User: What surface does this 86-residue minibinder cover on its target, biogenesis of lysosome-related organelles complex 1 subunit 5 from Solitalea?

Target: MNGTKQATDLHDEIAEWKNMVSLVRDELKGFNNSLQEVAKKSTSNDVKPFIEHFQNQFIRQNEVSDELFHDLKQVDKAVKLKAEGVEESEVDHLIENDQAALRDRTDSYQRIFNELKSEYNNFLTKHKN

Starting binder: SSEEEEERAQALNERFNEFIAELLEYADSSEQVQLLMALHDAYQDGDYDEAERLYIETLEALGSIPEDVREEALADFRELLREARQ

Structure prediction before any mutation:
């Protein structure tokens, strides 16, 4: 009973984290599009170091997004098995260990993205016109 | 000539962007990137006193650069500013 309820609660939390990663991916697409528009301007040479900086940061953030989303899916598989009543020590161990690590990674992922977003929005506001 | 003045201005801008690119490789926080953007704005506006102040502040914020390397970097940047003022 408690293990199935705990797995159901974790499933809901993982769904929220997958949603957050999807929203970050969508925002990164928008950032890349607006950065391409800045790069097309005749004045782009003036800010070339910043354009390259943000291009590299967006690539890195997308890579981290893919890795995190993949790992969220793997733990969600274990959570689904637990909710269906599968009782295996490996499933329980995966849920307990990976839940704590995934929470830490998800929190760091969101914090790092919010910092990048703040940096980029400041840059974009100054140079979009 | 006007063409020679444009070429000089472009060369100075490229040298300035090299300073920015180098510091961006060491930047590891949003605050440090914001300092670099402010530095860029000051230089582009021709406010070379403010650009010098911001360059010093950025070198201090990066924290890991030995004092003798910071002194050499600052001397190089001051030479750029001297040429830009001409």
């Amino acid at each position: 009973m408690n293990g199935t309820k705990q797995a159901t609660d974790l499933h809901d939390e993982i769904a929220e984290w997958k949603n957050m990663v999807s929203l970050v991916r969508d925002e990164l697409k928008g950032f890349n599009n607006s950065l391409q528009e800045v790069a097309k301007k005749s004045t782009s040479n003036d800010v070339k170091p910043f354009i390259e900086h943000f291009q590299n940061q967006f690539i890195r953030q997308n890579e981290v997004s893919d890795e995190l989303f993949h790992d969220l899916k793997q733990v969600d598989k274990a959570v689904k098995l637990k909710a269906e009543g599968v009782e295996e020590s490996e499933v329980d161990h995966l849920i307990e260990n990976d839940q704590a690590a995934l929470r830490d990674r998800t929190d760091s992922y969101q914090r790092i993205f919010n910092e990048l977003k703040s940096e980029y929005n400041n840059f974009l506001t100054k140079h979009k016109n | 000539s006007s063409e020679e003045e444009e070429e000089r201005a472009q060369a100075l801008n490229e040298r300035f962007n090299e300073f920015i690119a180098e510091l961006l490789e060491y930047a590891d926080s949003s605050e440090q990137v914001q300092l670099l953007m402010a530095l860029h704005d000051a230089y582009q506006d021709g406010d070379y006193d403010e650009a010098e102040r911001l360059y010093i502040e950025t070198l201090e914020a990066l924290g890991s650069i030995p004092e003798d390397v910071r002194e050499e970097a600052l001397a190089d940047f001051r030479e750029l500013l001297r040429e830009a003022r001409q």

Model: Its first two helices cover two stretches of the target. One runs from loop residues N45 and D46 into a helix bearing P49, F50 and H53. The other is helical and includes E119, N122, F123 and K126. All structures and outcomes here are predictions, so experiments might disagree.

User: What does the binder swap Q34N do?

Model: It ranks better and becomes the running best. Q34 only grazes the target's N122, whereas N34 hydrogen-bonds to it, probably because the shorter side chain positions its amide more suitably.

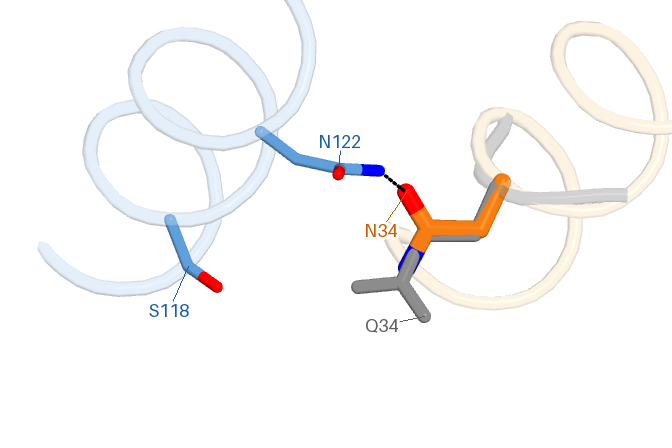
Q34N near target S118 and N122, with the old side chain gray, the new one orange and target residues blue. These views use one predicted model apiece and draw its polar contacts as dashes; the text follows the consensus of the predictions, so the two can differ.

User: And V33R+M37F on top of that?

Model: That design ranks far worse and is dropped. R33 adds a salt bridge to target E119, and F37 meets target F50, F54 and F123 as methionine does. However, binder N34 loses its hydrogen bond and L36 leaves target F50, suggesting that the added bulk disturbs the fit.

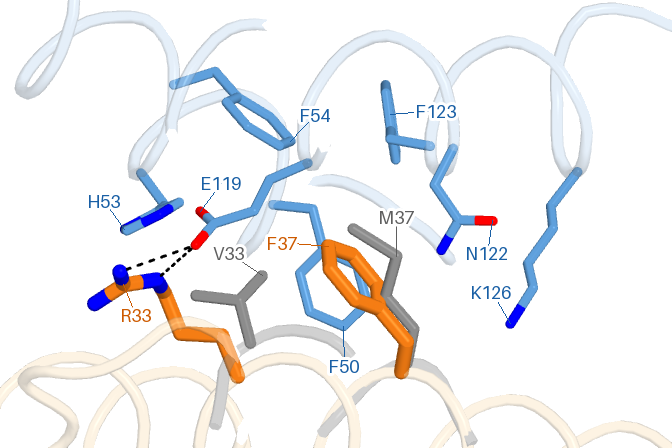
V33R+M37F near target F50, F54, E119 and F123.

User: How about S30R?

Model: It ranks worse, so serine stays. Both residues rest against target E119, but arginine brings extra bulk without forming a salt bridge.

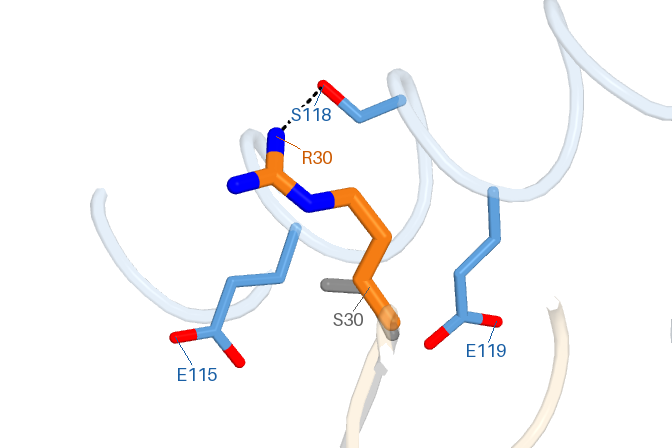
S30R beside target E115, S118 and E119.

User: What happens with D41Y?

Model: The design ranks far worse. D41 forms a salt bridge with target K126, which neutral tyrosine cannot replace. That may explain the drop, though the variant has no reliable placement to inspect.

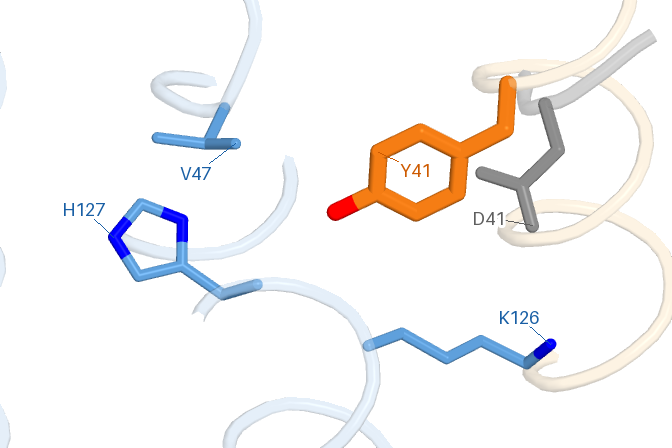
D41Y with target V47, K126 and H127.

User: And N13Q+A38E?

Model: The rank is about the same, so neither is kept. Q13 lies against target D46, which N13 only brushes. E38 just reaches target K126, where alanine has no lasting contact.

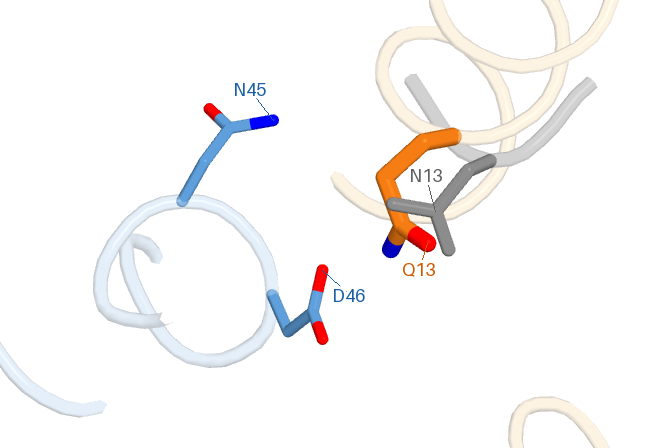
N13Q beside target N45 and D46.

User: What about N13Q+S30T?

Model: This pair ranks better and becomes the running best. Q13 again meets target D46. T30 keeps serine's contact with target E119 and adds hydrogen bonds to it through both backbone and side chain. Threonine's methyl group may steady that geometry, although neither swap appears alone.

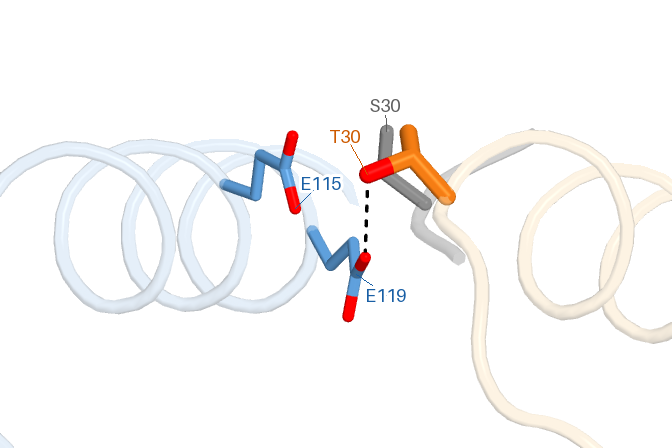
S30T beside target E115 and E119.

User: How does T30H fare?

Model: It ranks far worse. Histidine still touches target E119 but loses the hydrogen bonds, apparently outweighing a new one between binder H40 and target D46.

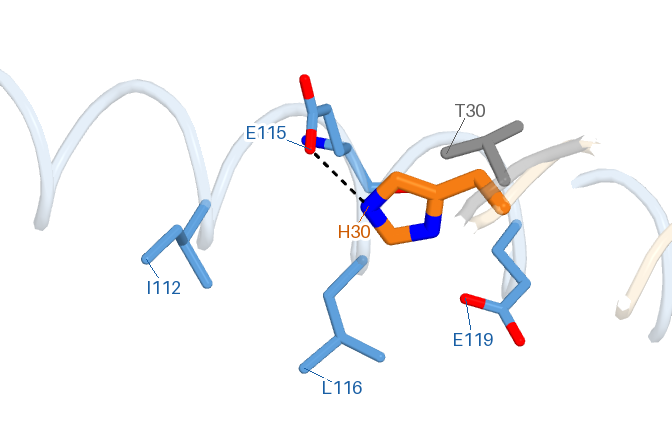
T30H near target E115, L116 and E119.

User: And Q13N+H40Q?

Model: The pair ranks far worse. In the running best, Q13 touches target D46, while H40 hydrogen-bonds to that residue's backbone and leans on target F50. The variant cannot be placed reliably. Earlier designs tolerate N13, so suspicion falls on H40Q, without proof.

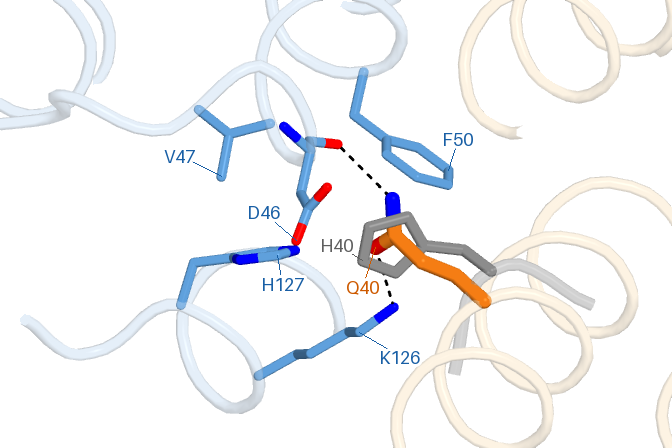
H40Q near target D46, V47 and F50.

User: What does H40L do?

Model: It ranks roughly level, and histidine stays. Leucine gives up the hydrogen bond but nestles against target V47 and F50, so nonpolar contact seems to compensate.

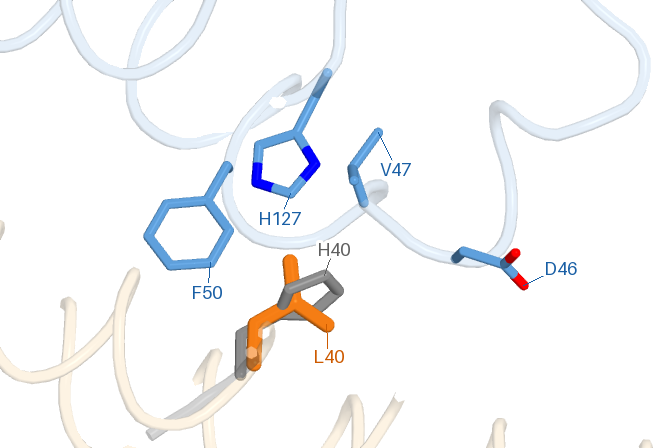
H40L with target D46, V47 and F50.

User: What about T30Y+H40F?

Model: Together they rank far worse. Y30 contacts target E115 and E119, and F40 contacts target D46, F50 and H127, but both positions lose their hydrogen bonds. Either ring could be responsible.

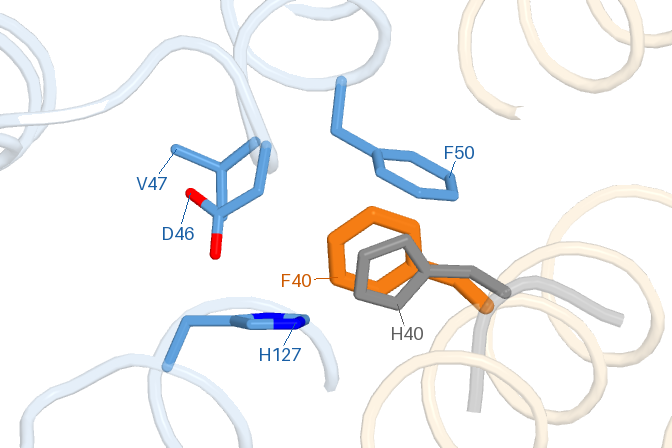
H40F near target D46, F50 and H127.

User: And Q13E+S29K?

Model: This design ranks far worse, with no trustworthy bound arrangement. E13 would put a negative charge where glutamine meets the target's acidic D46, so repulsion is plausible. The swap at S29, a loop residue that skims target E119, may also matter.

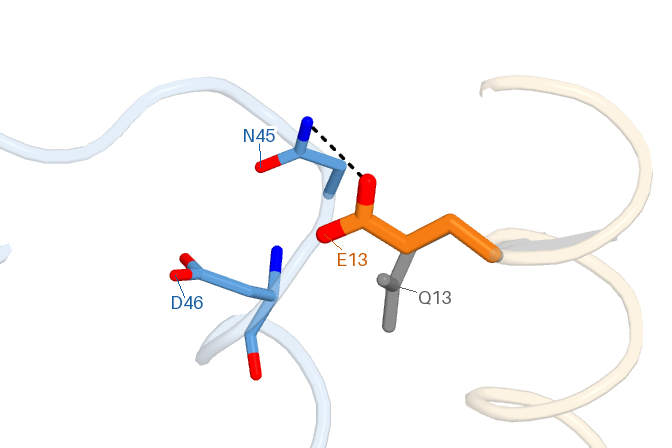
Q13E beside target N45 and D46.

User: How does L36I+M37I compare?

Model: It ranks better, and both swaps join the running best. I36 retains contact with target F50. I37 keeps methionine's contacts with target F50, N122 and F123 but not F54, and binder D41 now settles against target K126. The stiffer, branched side chains may fit this largely hydrophobic patch more neatly, though their contributions cannot be separated.

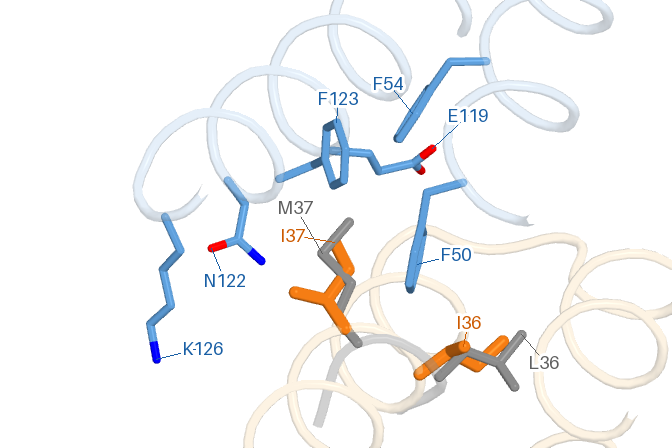
L36I+M37I near target F50, F54, N122 and F123.

User: What about Y43F?

Model: The rank hardly moves, and tyrosine stays. Neither ring touches the target steadily. Elsewhere, binder H40 gains contact and a hydrogen bond with target H127, while binder D41 slips off target K126.

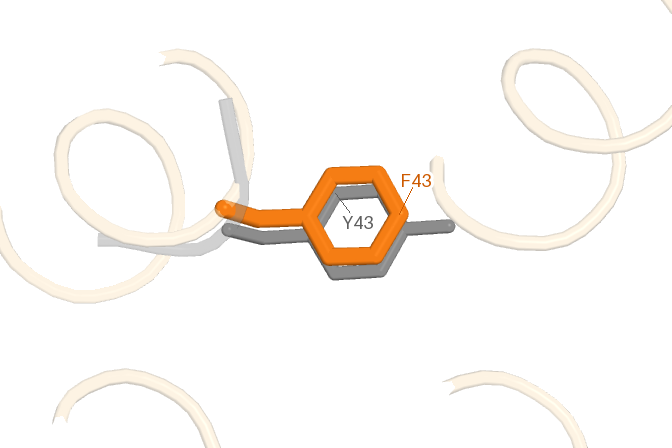
Y43F, with no target residue close enough to draw.

User: And I20R+L24A?

Model: That ranks far worse, and its position on the target is uncertain. I20 and L24 both cover target P49 and F50, with L24 also reaching H53. Adding charge at one and shrinking the other probably spoils this hydrophobic cover.

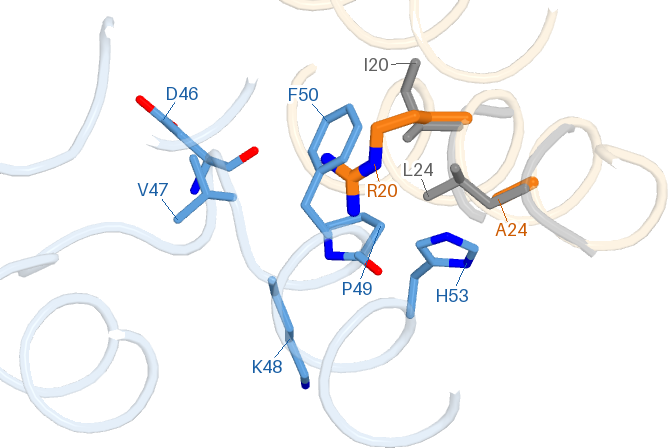
I20R+L24A laid onto the earlier design's pose, near target P49, F50 and H53.

User: What does N17D+I37V do?

Model: It ranks far worse, with no dependable placement. N17 touches target P49 and hydrogen-bonds to the backbone of target N45, a bond aspartate may be unable to make. Valine shortens the reach toward target F50 and F123. Either change could account for the fall.

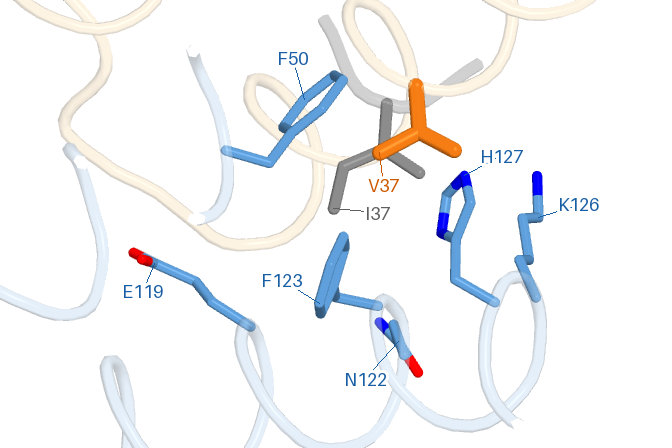
I37V near target F50, N122 and F123.

User: And I37F by itself?

Model: Phenylalanine ranks worse. It keeps isoleucine's partners and adds target F54 and K126, while binder H40 gains a hydrogen bond to target D46. Yet binder D41 loses its hold on K126, so the ring may crowd its neighbour.

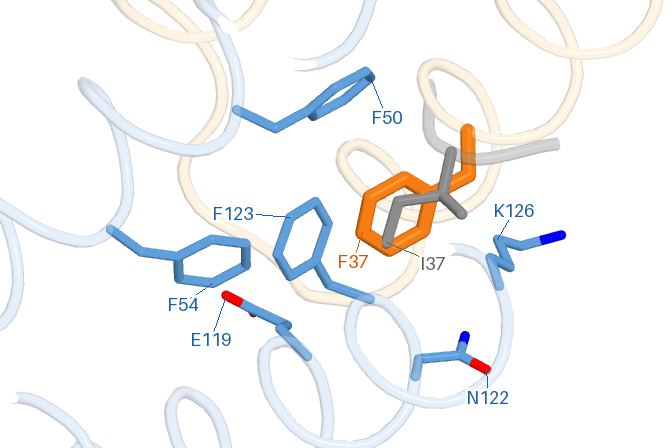
I37F among target F50, F54, F123 and K126.

User: How about E22L?

Model: It ranks much the same and is not kept. Neither side chain has a lasting contact with the target.

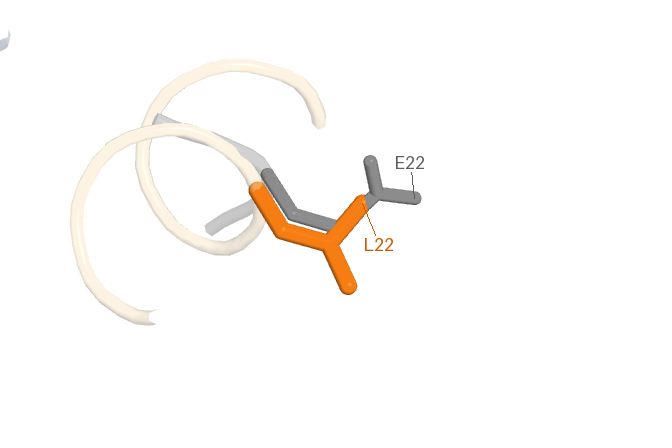
E22L, with no target residue near enough to show.

User: And N34Q+I36Y?

Model: The design ranks far worse. Q34 loses the hydrogen bond to target N122, merely brushing it and S118, and Y36 scarcely reaches target F50. Binder I37 and D41 also part from target N122 and K126, respectively. This fits the earlier preference for N34, though tyrosine may contribute.

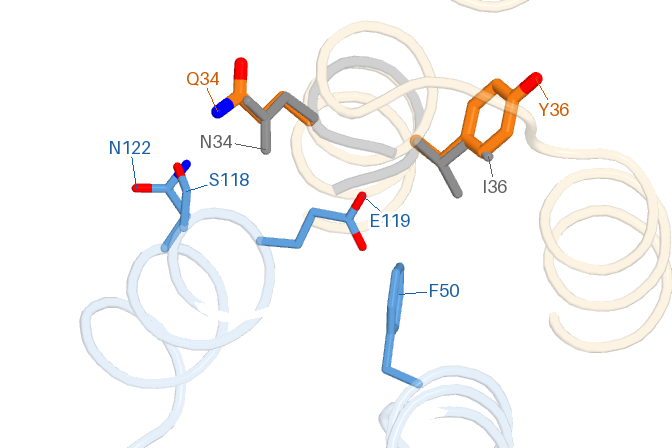
N34Q+I36Y near target F50, S118 and N122.

User: Which design is best overall?

Model: The one carrying N13Q+S30T+Q34N+L36I+M37I. It ranks far better than the start, and its interface is predicted with confidence.

Final binder: SSEEEEERAQALQERFNEFIAELLEYADSTEQVNLIIALHDAYQDGDYDEAERLYIETLEALGSIPEDVREEALADFRELLREARQ

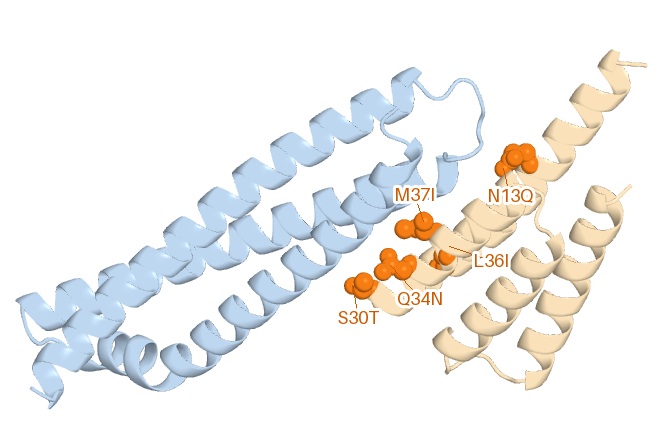
The whole final complex, with the target pale blue, the binder pale orange and side chains that differ from the start as orange spheres.

User: What does this target want from a binder?

Model: The predictions favor aliphatic side chains over the target's P49, F50 and F123, supplied by binder I20, L24, I36 and I37. Binder position 40 also covers F50 and accepts histidine or leucine.

Around that core, they favor compact polar residues: binder T30 bonding to target E119, N34 to target N122 and N17 to the backbone of target N45, with acidic D41 facing target K126. Binder Q13 and V33 add contact with target D46 and E119, respectively.

They disfavor large side chains at binder position 30, phenylalanine at 37 and tyrosine at 41. Paired swaps also caution, less firmly, against acids at 13 and 17, charge at 20 and a shortened side chain at 24. Preserving the fit and its hydrogen bonds appears to matter more than touching additional target residues.